A phenylalanine on a surface loop was the landmark of this site, with side chains from two loops of a nanobody gathered around its ring. It belonged to the target, a nucleotidyl transferase of the AbiEii/AbiGii toxin family from the Patescibacteria group.

The target sequence: MDLVSLLKIVKRRLDKSSISYMVSGGIAVSFWGFPRTTHDINIVIEAEEKDKNKIIKLFEKDFYISDEAVEEAIKNRFTFNVIDNKSGLKIDFWLIKRDAFGKSEFSRKIRRKMFCENIYIISPEDLILCRLIGFEETKSDRLLQDAKSILQTSKVNMDYVKNWAEKQGTLEILNKLLK

The starting nanobody: QVQLVESGGGLVQAGGSLRLSCAASGRYFRKMAMGWFRQAPGKEREIVGAIRYDGSKTYYADSVRGRVTISRDYAQNTVYLQMNSLKPEDTAVYYCAAATSLANFKKSIFFTNFYWGQGTQVTVSS

Backbone model:
């Protein structure tokens, strides 16, 4: 099984549930920017404590999933992973942050046809912003190059991006990418 | 998303003690469980122990229980492995690891669940 096949399985299971989602990470970078190799799937979900058992049952038969990890991720608005037992491929599920940016970003998710499926994906603007925040924290050149590739490849609402970058303290880095 | 650098390895006599350090950096280290694995020559990498993101729980493998202590210093972003009563069979490369939950250290067989340091050699002479 490959990443595309795994993504289709996971998104179809999420579609059948009451759990809202959007694809982010390297798959989203390949969609909005320059395509590049990625080794795992990153999906942002909206979930509360009451959704824990539903999430576990969605994957427990054919995936590695930990009850404790899911519970902690929901409580801390963080991440848990799910691993396909046959392939060892990893899905990272991220909980929506409860701050203004997290709410805005999830509300702005975009439905697009990818891999012959209709998939919710992070907006290009919000993906740029996520990459800039990550660059400020880690100084990973990959994250900066991801933001640059999206800026070069997709039409974006620059007023929106600059407004959030200012609030997030990433405007200086953004301006360097635009030069 | 997290960078891990181990230090403190070296040569020590049997019965001695050693403290390994793991300096962590990156966006999410304060929300992650942290722990240690080791790998002796010709053997598979095995868990030594781990500590929950908030320090409230620890887990230790049976082979080292009672001889090791894991702690973390949030001000220094560092995780420690204190090893006492060292034996020649403790000779291994020791790896710092991070995961999203302590449960991953206890039950996961997938090393892709972890972020890894480069390792530090511990050699226990008889």
């Amino acid at each position: 099984m490959d990443l595309v096949s795994l993504l289709k399985i996971v998104k179809r299971r999420l579609d059948k549930s009451s759990i809202s989602y959007m694809v982010s990470g390297g798959i989203a970078v390949s969609f909005w920017g320059f395509p590049r190799t990625t080794h795992d799937i990153n999906i942002v979900i909206e979930a509360e404590e009451k959704d824990k058992n539903k999430i576990i049952k969605l994957f427990e038969k054919d995936f590695y999933i930990s009850d404790e990890a899911v519970e902690e991720a929901i409580k801390n608005r963080f991440t848990f992973n799910v691993i396909d037992n046959k392939s060892g491929l990893k899905i990272d599920f991220w909980l929506i942050k409860r701050d203004a940016f997290g709410k805005s970003e999830f509300s702005r998710k975009i439905r697009r046809k990818m891999f012959c499926e209709n998939i919710y994906i992070i907006s290009p603007e919000d993906l740029i912003l996520c990459r800039l925040i990550g660059f400020e924290e880690t100084k990973s050149d990959r994250l900066l190059q991801d933001a640059k590739s999206i800026l070069q490849t997709s039409k974006v609402n620059m007023d929106y991006v600059k407004n959030w970058a200012e609030k997030q303290g990433t405007l200086e880095i953004l301006n360097k990418l635009l030069k | 998303q997290v960078q891990l650098v181990e230090s403190g390895g070296g040569l020590v006599q049997a019965g001695g003690s050693l403290r390994l350090s793991c300096a962590a950096s990156g966006r999410y280290f304060r929300k992650m469980a942290m722990g240690w694995f080791r790998q002796a020559p010709g053997k598979e990498r095995e868990i030594v122990g781990a500590i929950r993101y908030d320090g409230s729980k620890t887990y230790y493998a049976d082979s080292v229980r009672g001889r090791v202590t894991i702690s973390r210093d949030y001000a220094q972003n560092t995780v420690y492995l204190q090893m006492n009563s060292l034996k020649p069979e403790d000779t291994a490369v020791y790896y710092c690891a991070a995961a999203t939950s302590l449960a991953n250290f206890k039950k996961s067989i997938f090393f892709t669940n972890f972020y890894w340091g480069q390792g530090t050699q511990v050699t226990v002479s008889s």

Structures and outcomes alike were computed rather than measured, with each effect judged by comparing modelled interfaces. Each variant was built on, and compared with, the best design so far, called the reference. Numbering runs sequentially along each chain, without an antibody scheme, and all mutations are in the binder.

Tyr28Leu, in the binding loop CDR1, sharply reduced predicted binding. The tyrosine had rested against the target's Phe78 and Trp94, and the variant could not be placed reliably. Leucine is hydrophobic too, but probably lacked the reach and flat face that suit these aromatic neighbours.

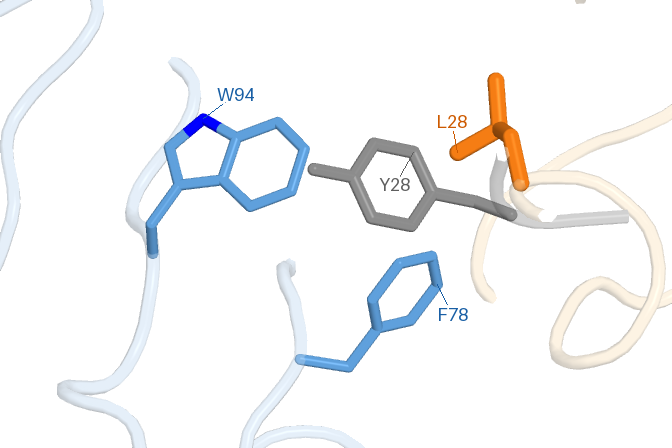
Tyr28Leu laid onto the reference pose, with the old side chain gray, the new one orange and target residues Phe78 and Trp94 blue. Only one of the repeated predictions is pictured each time, with dashes for its possible hydrogen bonds; the text follows the consensus of the predictions, so the two can differ.

Ala103Trp, in CDR3, was predicted to be harmful. Alanine had sat against the target's Glu68, where a bulky indole may not have fitted, though the new pose was too uncertain to tell.

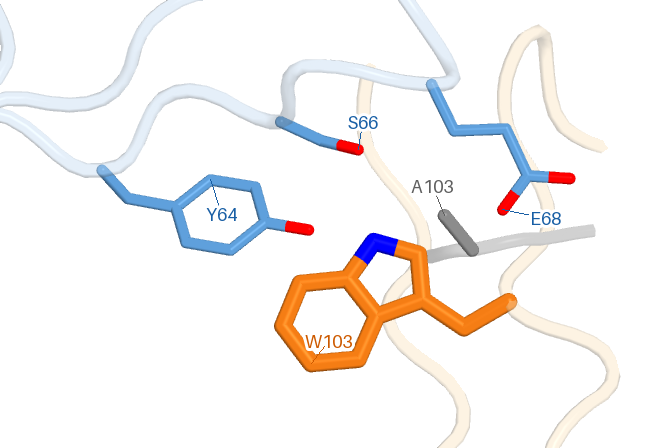
Ala103Trp laid onto the reference pose, beside target Tyr64, Ser66 and Glu68.

Thr100His/Ala103His was predicted to be very damaging. In CDR3, Thr100 had touched the target's Phe78 and Thr79, and Ala103 its Glu68. No dependable pose emerged, and either new ring could have crowded the interface.

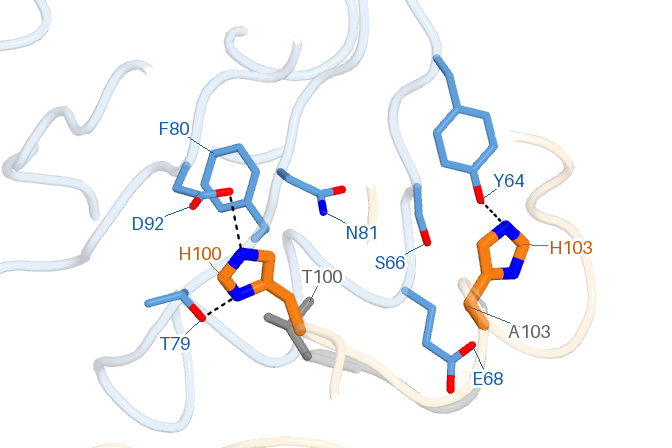
Thr100His/Ala103His with target residues including Glu68, Thr79 and Asn81.

With Arg27Tyr/Arg52Lys, predicted binding fell steeply. Arg27 in CDR1 had formed a salt bridge with the target's Glu137, despite lying near its Lys97, and Arg52 in CDR2 had paired with its Glu72. Tyrosine removes a charge and lysine shortens the reach, so both bridges may have suffered, but the new contacts were unresolved.

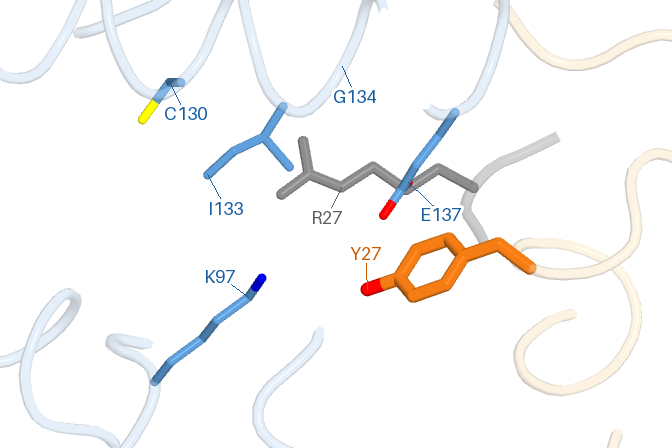
Arg27Tyr overlaid on the reference pose, near target Lys97, Gly134 and Glu137.

Ala103Phe/Phe110Trp was predicted to be strongly harmful. Both mutations enlarged CDR3 side chains already touching the target, Ala103 at its Glu68 and Phe110 at its Ile83 and Gly88. Excess bulk was a plausible cause, with no trustworthy pose to confirm it.

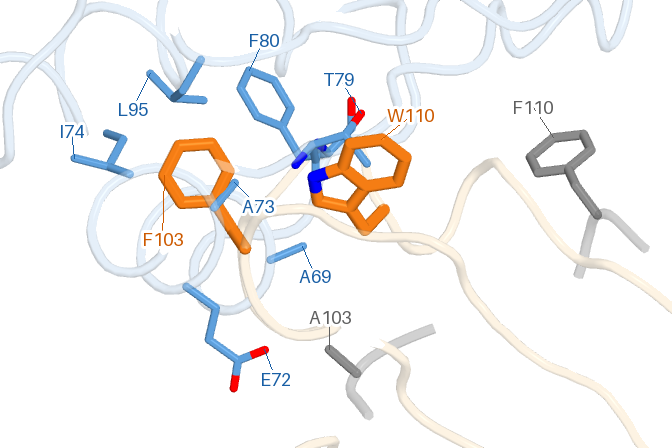
Ala103Phe/Phe110Trp overlaid on the reference pose, with target Ala69, Glu72, Thr79 and Phe80.

Gly26Asn/Tyr53Ala greatly reduced predicted binding. Gly26 in CDR1 had only grazed the target's Thr138, while Tyr53 in CDR2 had hydrogen-bonded to its Asn76. The pose became uncertain, perhaps through loss of glycine's flexibility or of the tyrosine side chain.

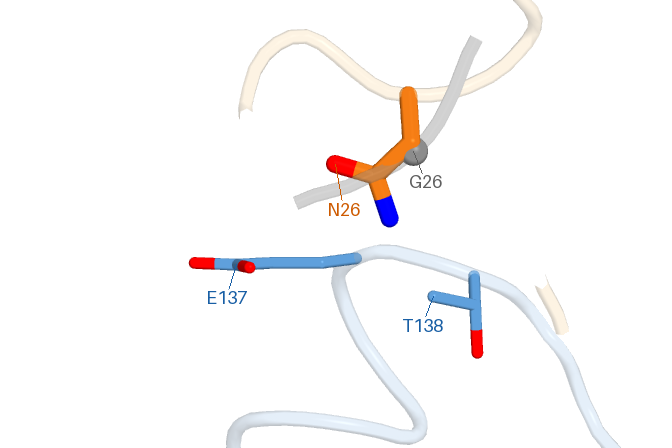
Gly26Asn laid onto the reference pose, beside target Glu137 and Thr138.

Ser108Pro, in CDR3, left predicted binding essentially unchanged. Serine had just brushed the target's Tyr64, and proline made no consistent contact. Elsewhere, the binder's Tyr53 lost its hydrogen bond to Asn76 and its Phe110 left Gly88, suggesting that neither target contact was essential. The starting design remained the reference.

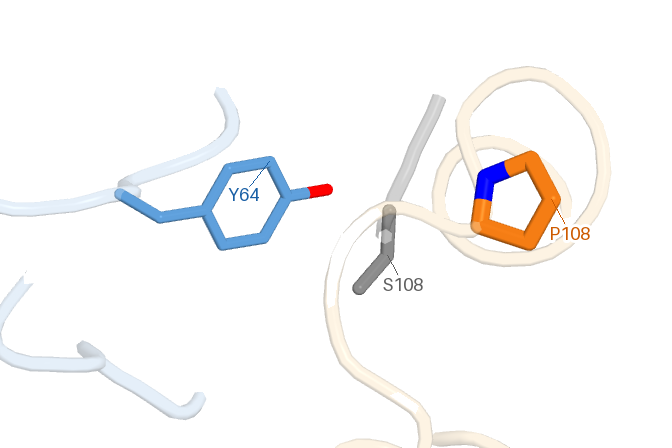
Ser108Pro with target Tyr64.

Thr112Glu was predicted to be damaging. This CDR3 threonine had made a backbone hydrogen bond with the target's Lys90. A glutamate near a lysine looks attractive, but no reliable pose supported a salt bridge, and losing the branched threonine may have unsettled the backbone.

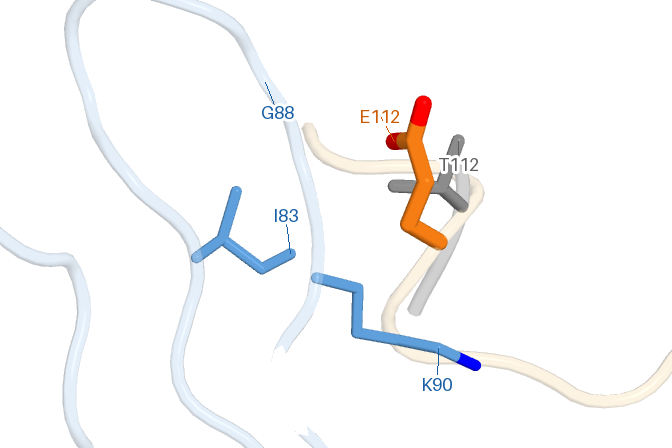
Thr112Glu with target Ile83, Gly88 and Lys90.

Thr100Pro/Ile109Phe/Phe111Leu, all in CDR3, improved predicted binding and became the reference. Pro100 lay against the target's Thr79, while positions 109 and 111 had no lasting target contact before or after. The binder's Asn104 switched its hydrogen bond from the target's Tyr64 to Asn81, and the binder's Gln3 and Arg27 gained hydrogen bonds to the target's Thr138 and Glu137, respectively. Packing on the target's Glu68 and Ile83 was lost. The loop may have settled differently, but no single mutation could take the credit.

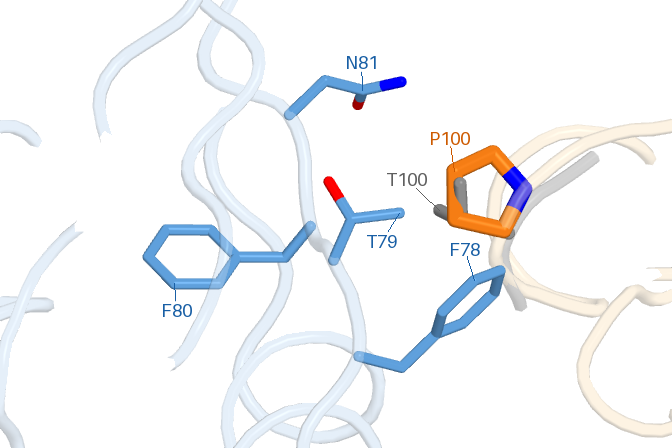
Thr100Pro with target Phe78, Thr79, Phe80 and Asn81.

Tyr53Asn/Lys107Ala reduced predicted binding against this new reference. Tyr53 had both leaned on and hydrogen-bonded to the target's Asn76, and Lys107 in CDR3 had touched its Tyr64. The shorter replacements probably gave up contact surface, although their placement was unclear.

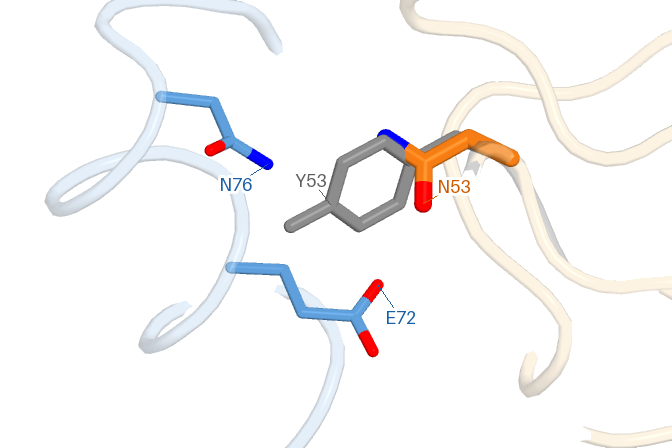
Tyr53Asn with target Glu72 and Asn76.

Arg52Lys, this time alone, was predicted to be harmful. The reference had a salt bridge to the target's Glu72, whereas the variant had no convincing pose. Since lysine keeps the charge, arginine's length or its forked hydrogen-bonding group seemed to matter.

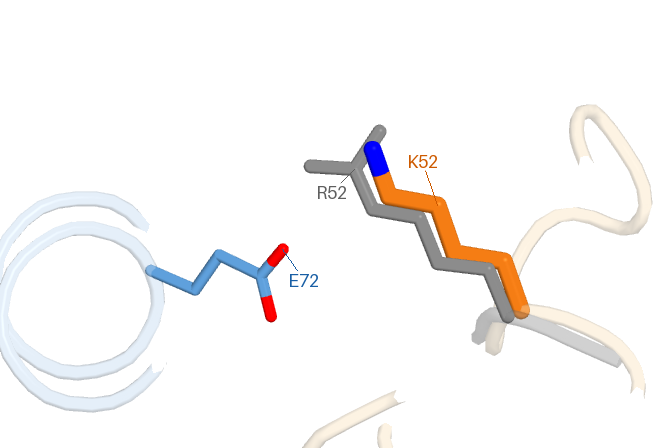
Arg52Lys with target Glu72.

Ser101Arg brought a large reduction in predicted binding. The CDR3 serine had nestled against the target's Ala69 and hydrogen-bonded to its Glu72. Arginine offered a complementary charge but was probably too large for the space, and the complex was poorly defined.

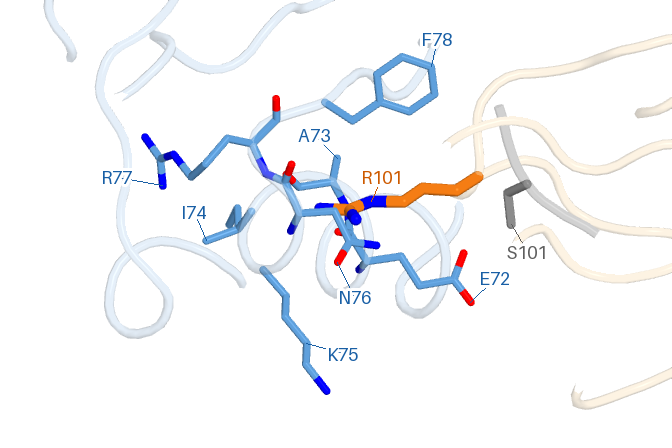
Ser101Arg overlaid on the reference pose, with the target stretch from Glu72 to Phe78.

Met32Phe/Pro100Gln/Asn104Asp was predicted to be severely damaging. The original residues, one in CDR1 and two in CDR3, had met the target's Phe78, Thr79 and Asn81, respectively. Without a credible new pose, added bulk, a looser backbone and a new negative charge all remained possible causes.

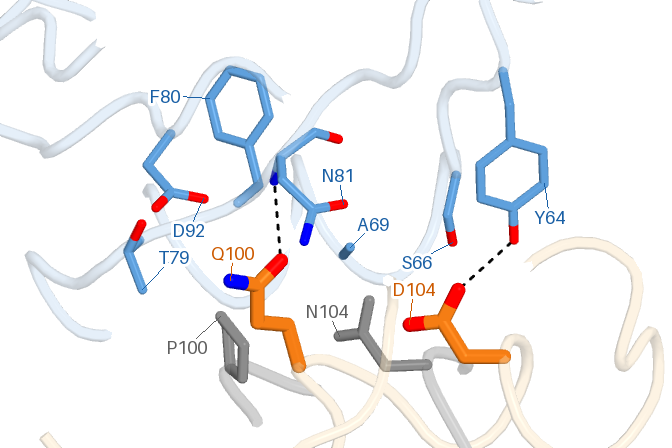
Pro100Gln/Asn104Asp with target residues including Tyr64, Thr79 and Asn81.

Gly26Tyr/Lys31Asp/Ala103Ser was predicted to be very harmful. Lys31 in CDR1 had lain near the target's Lys97, so reversing its charge might have relieved repulsion. However, it had also covered the target's Phe78 and hydrogen-bonded to the backbone of Asn76, roles a short aspartate would struggle to fill. The other two positions had made only glancing contact, but could not be ruled out, and the new pose was uncertain.

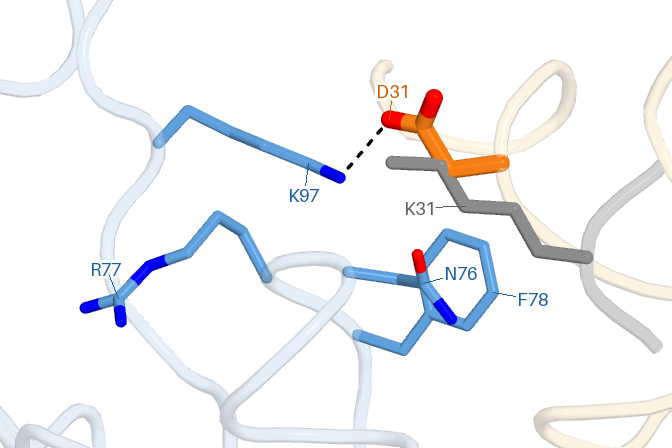
Lys31Asp with target Asn76, Arg77, Phe78 and Lys97.

Asn104Tyr greatly improved predicted binding and was carried forward. Asparagine had offered a hydrogen bond to the target's Asn81. Tyrosine bonded to that residue's backbone and also packed against the target's Tyr64, Ala69 and Asn81, apparently filling space while keeping a polar anchor. The binder's Pro100 now reached the target's Phe78, and its Lys106 engaged Tyr64, although the hydrogen bonds recently gained by Gln3 and Arg27 disappeared.

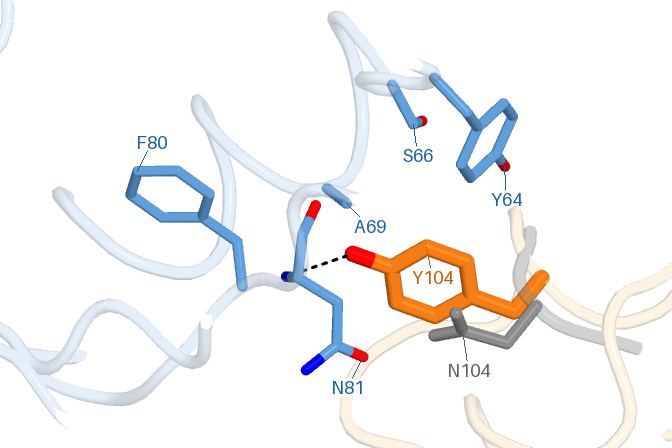
Asn104Tyr with target Tyr64, Ser66, Ala69, Phe80 and Asn81.

Pro100Val/Thr112Gln was predicted to be advantageous and became the reference. Valine kept proline's contacts with the target's Phe78 and Thr79. Glutamine traded threonine's contacts with the target's Lys90 for packing on Ile83 and a hydrogen bond to the Gly88 backbone, perhaps thanks to its longer reach. The binder's Arg27 also settled against the target's Gly134 and Thr138, while its Met32 left Phe78. The two mutations' contributions could not be separated.

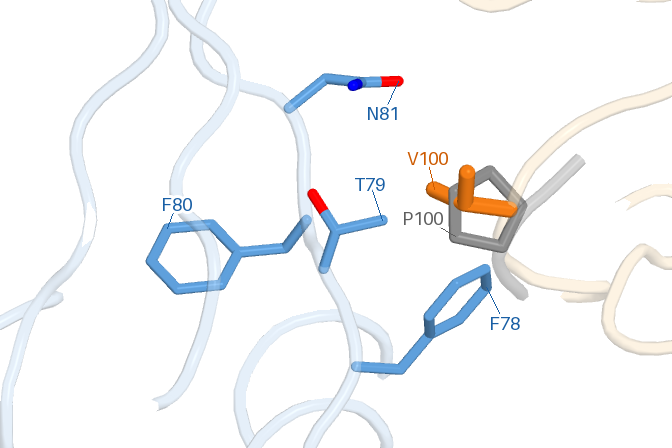
Pro100Val with target Phe78, Thr79, Phe80 and Asn81.

The best design overall carried Thr100Val/Asn104Tyr/Ile109Phe/Phe111Leu/Thr112Gln. Its interface was modelled with confidence, and predicted binding was much improved over the start.

The final sequence: QVQLVESGGGLVQAGGSLRLSCAASGRYFRKMAMGWFRQAPGKEREIVGAIRYDGSKTYYADSVRGRVTISRDYAQNTVYLQMNSLKPEDTAVYYCAAAVSLAYFKKSFFLQNFYWGQGTQVTVSS

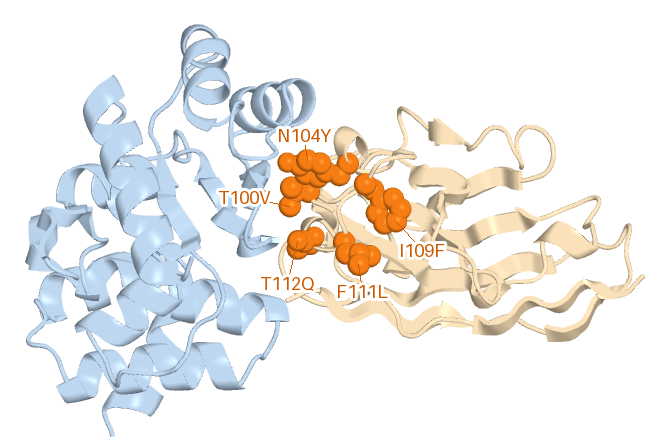
The final complex, with the target pale blue, the binder pale orange and side chains that differ from the start as orange spheres.

For this target, the predictions favored a binder with tyrosines in two places: position 28, against the target's Phe78 and Trp94, and position 104, among its Tyr64, Ala69 and Asn81. Around the target's Glu72, they favored arginine at 52 and a small hydrogen-bonding serine at 101. Each of these preferences was supported by a single mutation.

Evidence from combined mutations was less direct. It pointed to a compact valine or proline at binder position 100, a neutral glutamine at 112, and keeping Arg27 and Lys31 for the target's Glu137 and Phe78. The predictions argued against large rings at 103, against seemingly conservative swaps at 28 and 52, and against adding a charge, as at 101 or 112, merely because the opposite charge lay nearby.